Some protein surfaces offer a binder a greasy patch with charges close by, and this one does. The side chains that cover the patch should be nonpolar and fit closely, while those around it have to satisfy charges and exposed backbone. An edit that helps one job can easily spoil the other.

The target here was 3-hydroxyacyl-CoA dehydrogenase from Bacillota, possibly just one domain of it, and the binder was an antibody Fv. Every structure and every ranking below was computed by a model judging predicted interfaces; nothing was measured in a lab.

Target: MLRYDYPYNGKRYLANLNTGEIHDLLNEKPQCQINEIINFKMADTYTEALVTLGFHTSYLKPNGCHYCLPSEDKG

Starting Fv, heavy then light: VH: EVQLVQSGAEVKKPGESLKISCKGSGYSDTDYYTGWVRQMPGKGLEWMGIIDPEDSLIRYSPSFQGQVTISADKSISTAYLQWSSLKASDTAMYYCARGSVSKHFLGFWGQGTLVTVSS VL: DIQMTQSPSSLSASVGDRVTITCRASQSIGLVLNWYQQKPGKAPKLLIYAARTLQSGVPSRFSGSGSGTDFTLTISSLQPEDFATYYCQQLLNPPHTFGQGTKVEVK

Predicted starting complex, target first:
């Protein structure tokens, strides 16, 4: 279930600017620990999340969260 | 409908300063990144840089880093491209562009500002 | 930095022809690629975003394909208004480089 309150604003994807991990909040799991992520940007699409991540943290390797976005998990 | 209106054409001499503008208007209240693109006469598109209006973070192409300044005033939905000292090689068309489908995919383009720098 | 190489640099075609333009990235960019059309004296126009998704208002004869490093723009049946220069652009990492362009000219 999406998070509609600020700063999540009902957007589907969360790009963690500290780790490069991308979360799909439609598939959020407790193991994602979304509440512990402080430095992030929200996006409506996975592609937007990648662009945002690359713009802000070009040295971080994009990686899908093992729990909520396993199809993009690179290990 | 989002519209981008750029400042008018400029005729300048080498060594002069210049600041051109890109003002957005429309019904959208989404934050749009603004990019600047140079096109020299008869040449292709060159990405100059982009600014995120939310935190004012700027990324420049290496070719333009230190050569121009990108800035924004989000209170008036305006981005700027600025030179402290123009060269004849700066003669070109300059486009601004903003996101249309998302903040980053440049679907809205200004009409261009022709800058002519001649001695 | 990621370099984008378009091929061919120019081509001559007739109305009704199938036109194929390719763009190659120097490293994988996933699907993070746009295609633009530019006519003389006009600003570029976004045709396709995220490699394969047609921008609203763009005719269905335009399509994009590919992922990773190899991308293709296809015009299924060239129309008179399609004579223009086409550019790809990667947006995965700054600088968001453009390809050098492909000019489609009347044969």
């Amino acid at each position: 279930m999406l998070r509609y309150d600020y700063p999540y604003n009902g957007k589907r994807y969360l790009a963690n600017l500290n780790t490069g991990e991308i979360h799909d909040l439609l598939n959020e799991k407790p193991q994602c620990q979304i509440n512990e992520i402080i430095n992030f940007k929200m996006a409506d699409t996975y592609t937007e999340a990648l662009v945002t991540l690359g713009f802000h943290t070009s040295y971080l390797k994009p990686n899908g969260c093992h729990y909520c976005l396993p199809s993009e998990d690179k290990g | 409908e989002v519209q981008l209106v750029q400042s008018g054409a400029e005729v300048k001499k080498p060594g002069e300063s210049l600041k051109i503008s890109c003002k957005g208007s429309g019904y959208s209240d989404t934050d749009y990144y603004t990019g600047w693109v140079r096109q020299m006469p008869g040449k292709g598109l060159e990405w100059m840089g982009i600014i995120d209006p939310e935190d004012s973070l700027i990324r420049y192409s290496p070719s333009f880093q230190g050569q121009v300044t990108i800035s924004a005033d989000k209170s008036i939905s305006t981005a700027y491209l600025q030179w402290s000292s123009l060269k004849a090689s700066d003669t070109a068309m300059y486009y601004c562009a903003r996101g249309s489908v998302s903040k980053h995919f440049l679907g809205f383009w200004g009409q261009g500002t022709l800058v002519t720098v001649s001695s | 930095d990621i370099q984008m190489t378009q091929s061919p640099s120019s081509l001559s075609a007739s109305v009704g022809d199938r036109v194929t333009i390719t763009c190659r990235a120097s490293q994988s960019i996933g699907l993070v690629l746009n295609w633009y059309q530019q006519k003389p004296g006009k600003a570029p126009k976004l045709l396709i975003y995220a490699a394969r998704t047609l921008q609203s208002g763009v005719p269905s004869r335009f399509s994009g394909s590919g992922s990773g490093t190899d991308f293709t723009l296809t015009i299924s049946s060239l129309q008179p208004e399609d004579f223009a220069t086409y550019y790809c652009q990667q947006l995965l990492n700054p600088p968001h480089t453009f390809g050098q362009g492909t000019k489609v000219e009347v044969k």

Numbering simply runs along each chain, so it won't match the usual antibody schemes. In the starting model, heavy Y33, I50, D52, L57 and R59 gathered around target F55 and H56, and heavy E54 formed a salt bridge with target K41. The third heavy loop covered target T47, E48, V51 and T52. The light chain added V32 on target T47 and L50, L91 on V51, and P94 on F55. This was the first reference, and each candidate was compared with the best design so far.

The first candidate combined heavy H104L with light L91E. H104 had packed on target V51 and T52 and hydrogen-bonded to T52, while L91 had packed on V51. The candidate ranked level with the reference, which stayed. L104 now packed on T47, E48 and V51, but E91 only grazed V51. A gain in greasy contact on one chain may have offset a loss on the other.

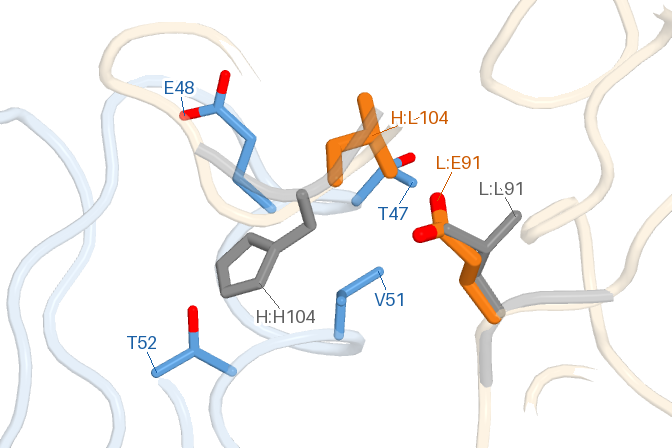
Heavy H104L and light L91E near target T47, E48, V51 and T52, with the old side chains in gray, the new ones in orange and the target's residues in blue. The close-ups each come from a single predicted structure, whose polar contacts are dashed; the text goes by what most predictions agree on, which may be fewer bonds.

Next came heavy R59T with light L91R. The R59 side chain had hydrogen-bonded to the backbone of target F55 and H56 and packed on F55; L91 sat on V51. This candidate ranked far lower, and the reference was kept. The model found no placement it trusted for either new residue. Threonine is too short to replace arginine's reach, which may be part of it, but the pair can't be separated.

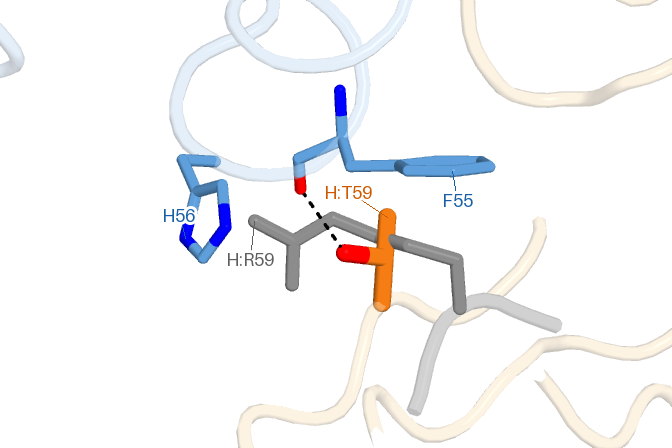
Heavy R59T, with target F55 and H56.

Light L91F was then tried alone, at the same spot on target V51. It neither outperformed nor underperformed the reference in silico, so nothing was carried forward. F91 still packed on V51. Heavy R59 picked up a hydrogen bond to target S58 while light V32 lost its packing on L50, and one aromatic for one aliphatic side chain may simply be an even trade here.

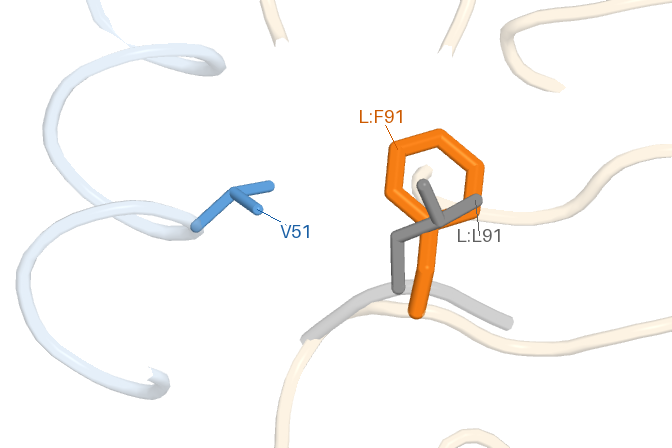
Light L91F, with target V51.

The following candidate paired heavy K103Y with light V32A. K103 had made only slight contact with target E48, whereas V32 had packed on T47 and L50. The modelled interaction got stronger, and this candidate became the reference. Oddly, Y103 had no steady contact with the target and A32 just skimmed T47 and V51. Heavy Y33 did gain packing on H56, but the contacts don't really explain the improvement.

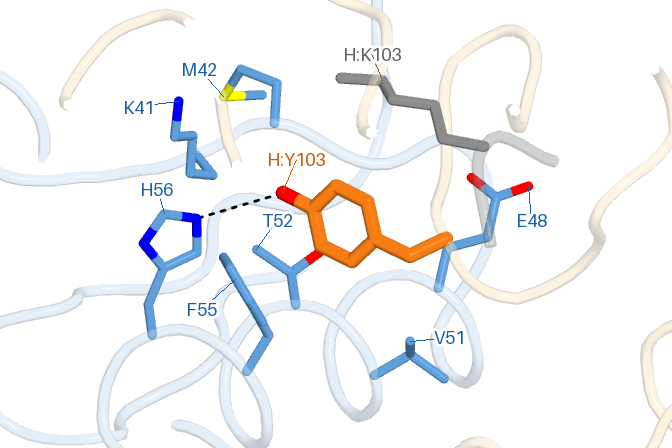
Heavy K103Y, with target K41, M42, E48, V51, T52, F55 and H56.

Heavy S102P and light P94L went in together on that new reference. S102 had lightly touched target E48, and P94 had packed on F55. The candidate ranked lower, so the reference held. P102 made glancing contact with K11, D44 and E48, L94 still packed on F55, and light L31 even gained packing on T47. No lost contact accounts for the drop.

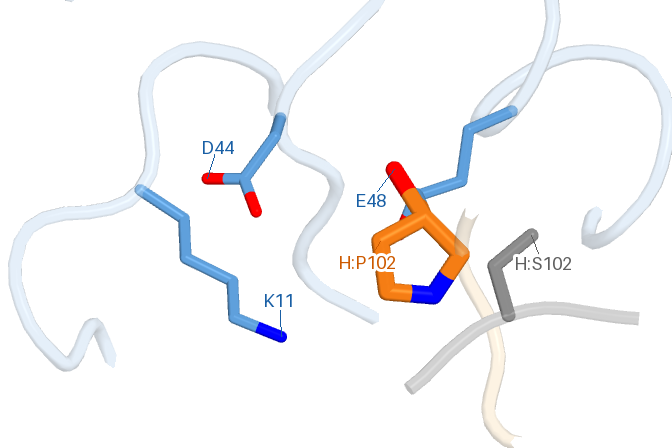
Heavy S102P, with target K11, D44 and E48.

Heavy R59 was edited again, this time as R59Y, alongside light L31Y. R59 was hydrogen-bonding to the backbone of target F55 and packing on its ring; L31 merely brushed T47. In silico the pair underperformed by a wide margin and was dropped. Neither tyrosine was placed with confidence. Tyrosine is large but lacks arginine's positive charge, which could matter at position 59, though L31Y may share the blame.

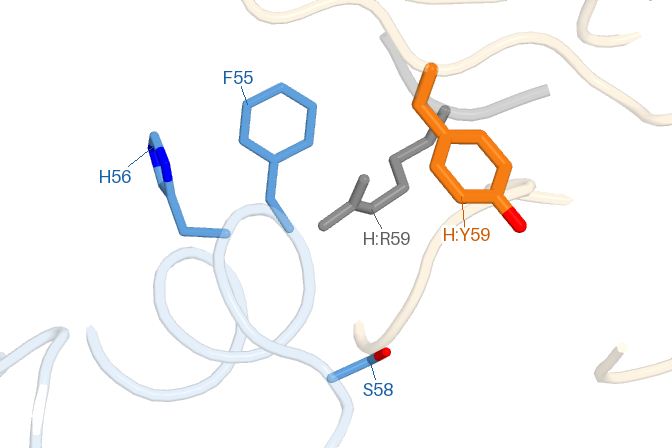
Heavy R59Y, with target F55, H56 and S58.

Two neighboring light-chain edits followed, L91R and L92F. L91 had packed on target V51 and L92 on L50. The modelled interaction became much weaker, and the reference was unchanged. No reliable pose emerged for either residue. A long, positively charged side chain seems a poor match for greasy V51, but the bulkier F92 was changed at the same time.

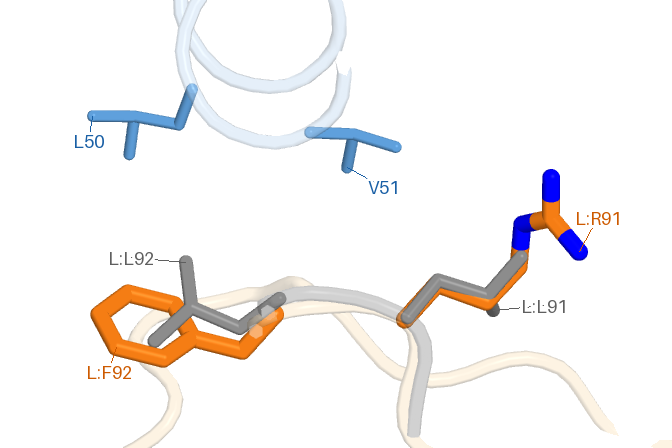
Light L92F and L91R laid onto the earlier design's pose, with target L50 and V51.

Light L91K with light N93T put another positive charge at position 91. L91 was still packing on target V51, and N93 only just reached G54. This candidate, too, fell far below the reference and was set aside, again without a dependable placement for the new residues. The result fits the idea that a long cationic chain is unwelcome beside V51, although N93T could have contributed.

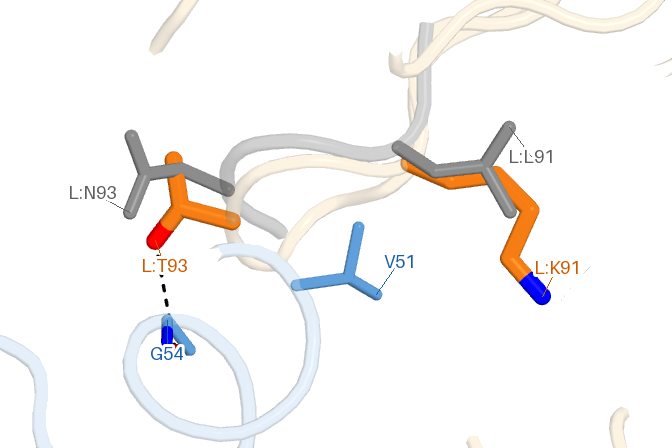
Light N93T and L91K, with target V51 and G54.

Heavy I50W and light L31H were the next two edits. I50 had packed on target F55, and L31 had lightly touched T47. The candidate ranked far lower, leaving the reference as it was. Yet W50 still packed on F55 and H31 still skimmed T47, so the listed contacts don't show what failed. Tryptophan's much larger size may have crowded the site.

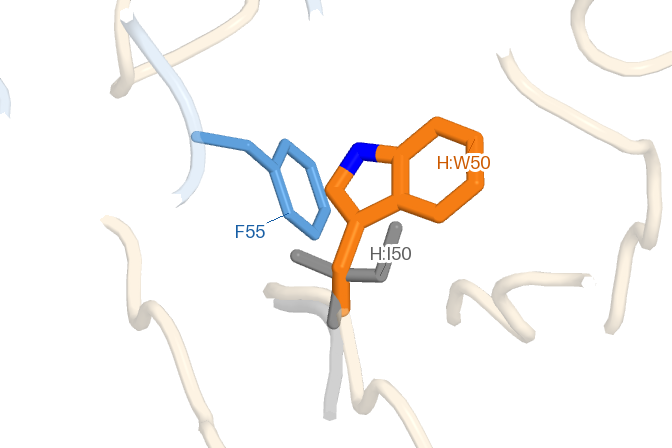
Heavy I50W, with target F55.

Heavy D55T was then combined with light P94Y. D55 had made slight contact with target H56, and P94 had packed on F55. The pair underperformed badly in silico and was not kept. The model had no confidence in where either new side chain went. Tyrosine is far bulkier than proline and may not have fitted against F55, but the loss of D55's negative charge can't be ruled out.

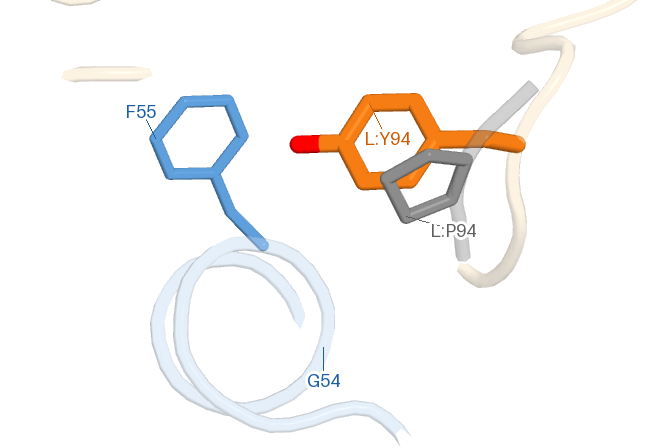
Light P94Y, with target G54 and F55.

Light G30D was a lone edit at a glycine with no steady contact to the target. It outperformed the reference in silico and took its place. D30 now packed on target L50, while heavy Y33 lost its packing on H56. Since this was the only edit, the gain belongs to it. The added contact with L50 may be why, though D30 also sat close to target E72, which carries the same charge.

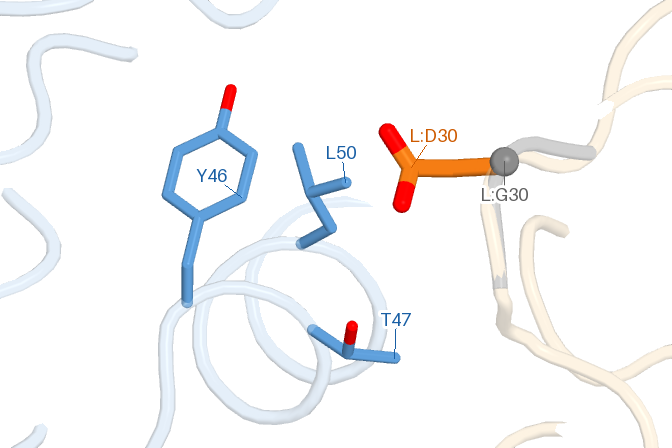
Light G30D, with target Y46, T47 and L50.

Heavy H104L returned, now with light L92V. In this reference H104 had no steady contact with the target, and L92 packed on L50. The candidate ranked higher and became the new reference. L104 packed on target T47 and V51, and heavy F105 gained packing on V51. V92 only lightly met L50, V51 and G54, light L91 stopped packing on V51, and heavy Y33 lost its hydrogen bond to H56. A nonpolar side chain at 104 suits V51 and probably helped, but the share owed to L92V is unknown.

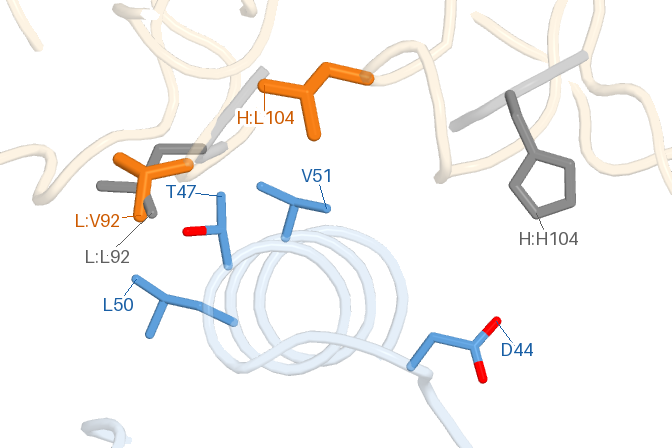
Light L92V and heavy H104L, with target D44, T47, L50 and V51.

The next candidate carried heavy S56G and light N93R. S56 had no steady contact with the target, and N93 lightly touched G54 and S58. The predicted ranking hardly moved, so the reference stayed. G56 still made no steady contact, while R93 packed on G54. That extra packing seems to have been worth little, at least alongside S56G.

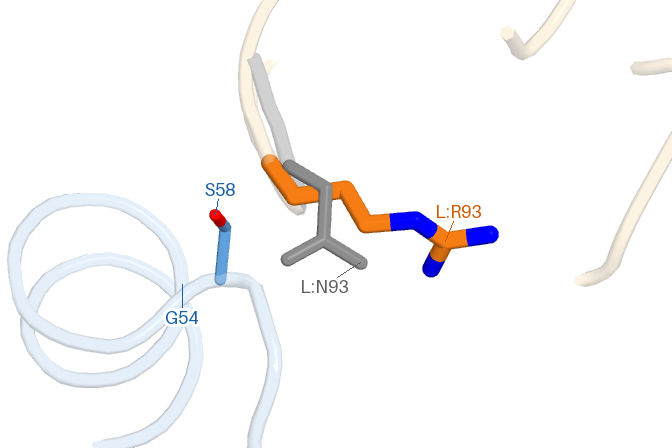
Light N93R, with target G54 and S58.

Light D30M and light L91W came as a pair. D30 packed on target L50 near like-charged E72, and L91 now only grazed V51. The modelled interaction weakened sharply, and the edits were rejected. Both newcomers actually packed more: M30 on T47 and L50, W91 on E48 and V51. But the whole pose shifted, and heavy D52 lost its packing on F55. Bulky W91 may have forced that move, though the pair doesn't prove it.

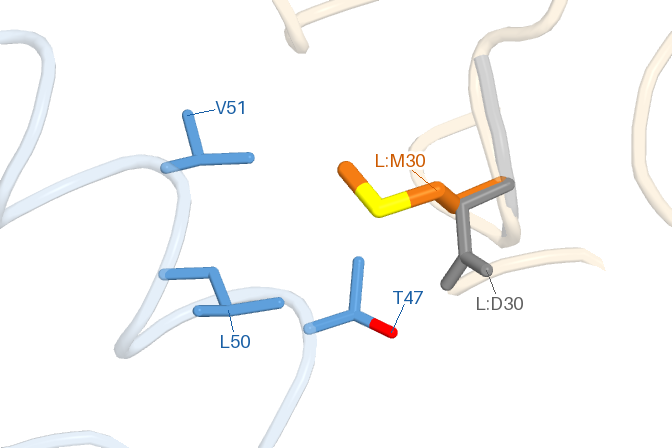
Light D30M, with target T47, L50 and V51 and the old binder laid onto the new pose.

Heavy D55E kept the negative charge and lengthened the side chain at a spot that had just skimmed target H56. It came out even with the reference, which was retained. E55 formed a salt bridge with K41 and a hydrogen bond to H56, but heavy E54 lost its own salt bridge with K41. One acid seems to have replaced the other, leaving little net gain.

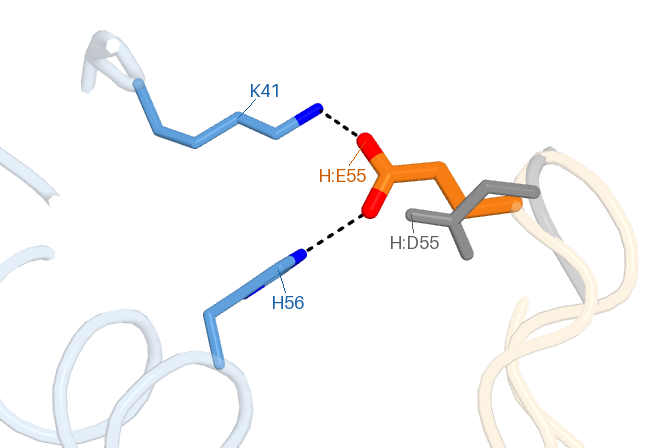
Heavy D55E, with target K41 and H56.

Heavy R59E and light P94I were tested together. The R59 side chain held hydrogen bonds to the backbone of target F55 and H56, and P94 packed on F55. The candidate ranked far below the reference and was discarded. I94 kept its packing on F55, but E59 barely met that residue, and heavy D52 and F105 lost packing elsewhere. Swapping arginine's positive charge for a negative one, and losing its hydrogen bonds, is a likely cause.

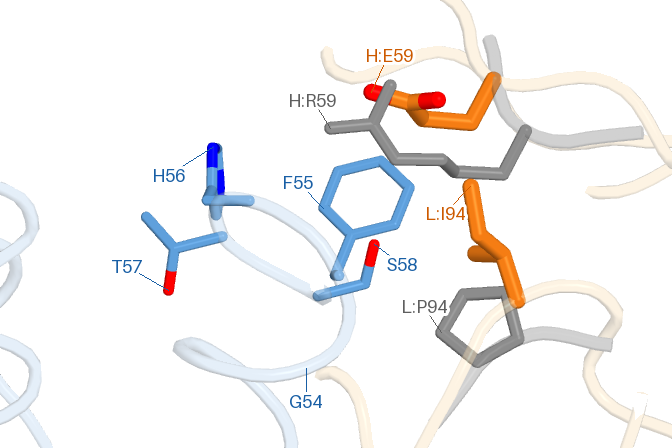
Heavy R59E and light P94I, with target G54, F55, H56, T57 and S58.

Then came two heavy-chain edits, D52N and S102N. D52 packed on target F55, and S102 touched E48 lightly. The pair underperformed in silico, so the reference remained. N52 still packed on F55 and N102 gained packing on E48, but heavy E54 lost its salt bridge with K41 and L104 its packing on T47. Removing a negative charge from the side facing K41 may have hurt, though either edit could be involved.

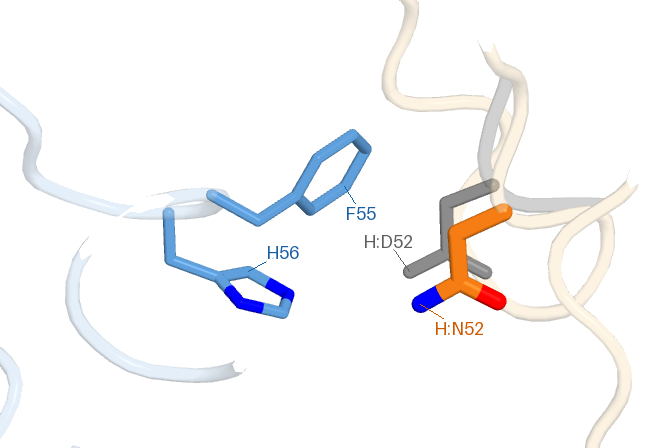
Heavy D52N, with target F55 and H56.

Light N93R was also tried by itself, where N93 had lightly touched target G54 and S58. It ranked about level with the reference and was not adopted. R93 packed on both residues, so here extra contact again brought no predicted benefit.

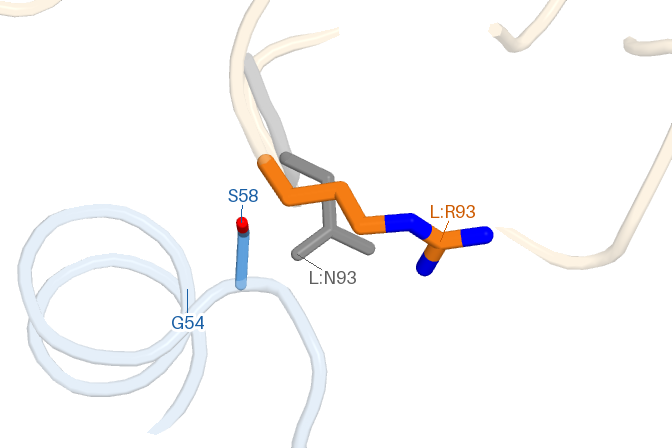
Light N93R, with target G54 and S58.

That left the candidate with heavy H104L and light L92V as the overall best. It also carried heavy K103Y, light V32A and light G30D, and it ranked far above the starting Fv, with a predicted interface of moderate confidence.

Final Fv, heavy then light: VH: EVQLVQSGAEVKKPGESLKISCKGSGYSDTDYYTGWVRQMPGKGLEWMGIIDPEDSLIRYSPSFQGQVTISADKSISTAYLQWSSLKASDTAMYYCARGSVSYLFLGFWGQGTLVTVSS VL: DIQMTQSPSSLSASVGDRVTITCRASQSIDLALNWYQQKPGKAPKLLIYAARTLQSGVPSRFSGSGSGTDFTLTISSLQPEDFATYYCQQLVNPPHTFGQGTKVEVK

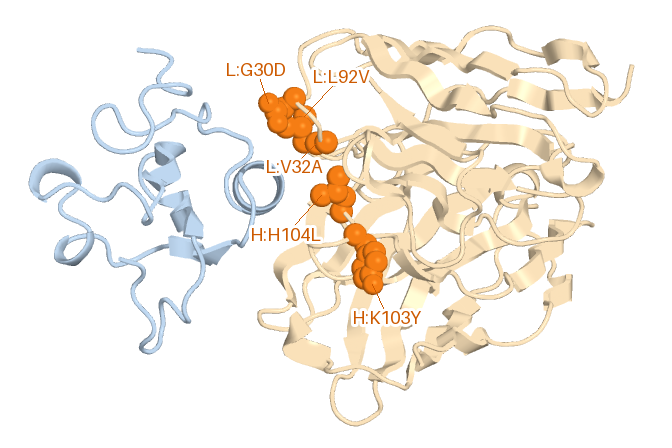
The whole final complex, with the target in pale blue, the binder in pale orange and the side chains that differ from the start as orange spheres.

Taken together, the predictions favor a binder that closes around target F55 and keeps its charges at the edge. Heavy R59 looks like the key polar position: threonine, tyrosine and glutamate all ranked far lower there, though each had a partner edit. Arginine, long and positive, is the safe choice. Heavy I50 and L57 supply nonpolar packing on F55, and tryptophan at 50 is best avoided, with the caveat that it was tested only alongside L31H. Near target K41, the model favors keeping acids at heavy 52 and 54; at 55, glutamate did as well as aspartate.

Against target T47 and V51, a medium-sized nonpolar residue such as leucine at heavy 104 is favored. Light 91 accepted phenylalanine, but arginine, lysine and tryptophan all appeared in candidates that fell far behind. Light P94 is best left alone, since leucine, isoleucine and tyrosine each came in a losing pair. Aspartate at light 30 has the clearest support, having ranked higher as a single edit, even with E72 nearby. Light 93 seems to matter little: arginine there added contact but no predicted gain, a reminder that more contact isn't always a better design.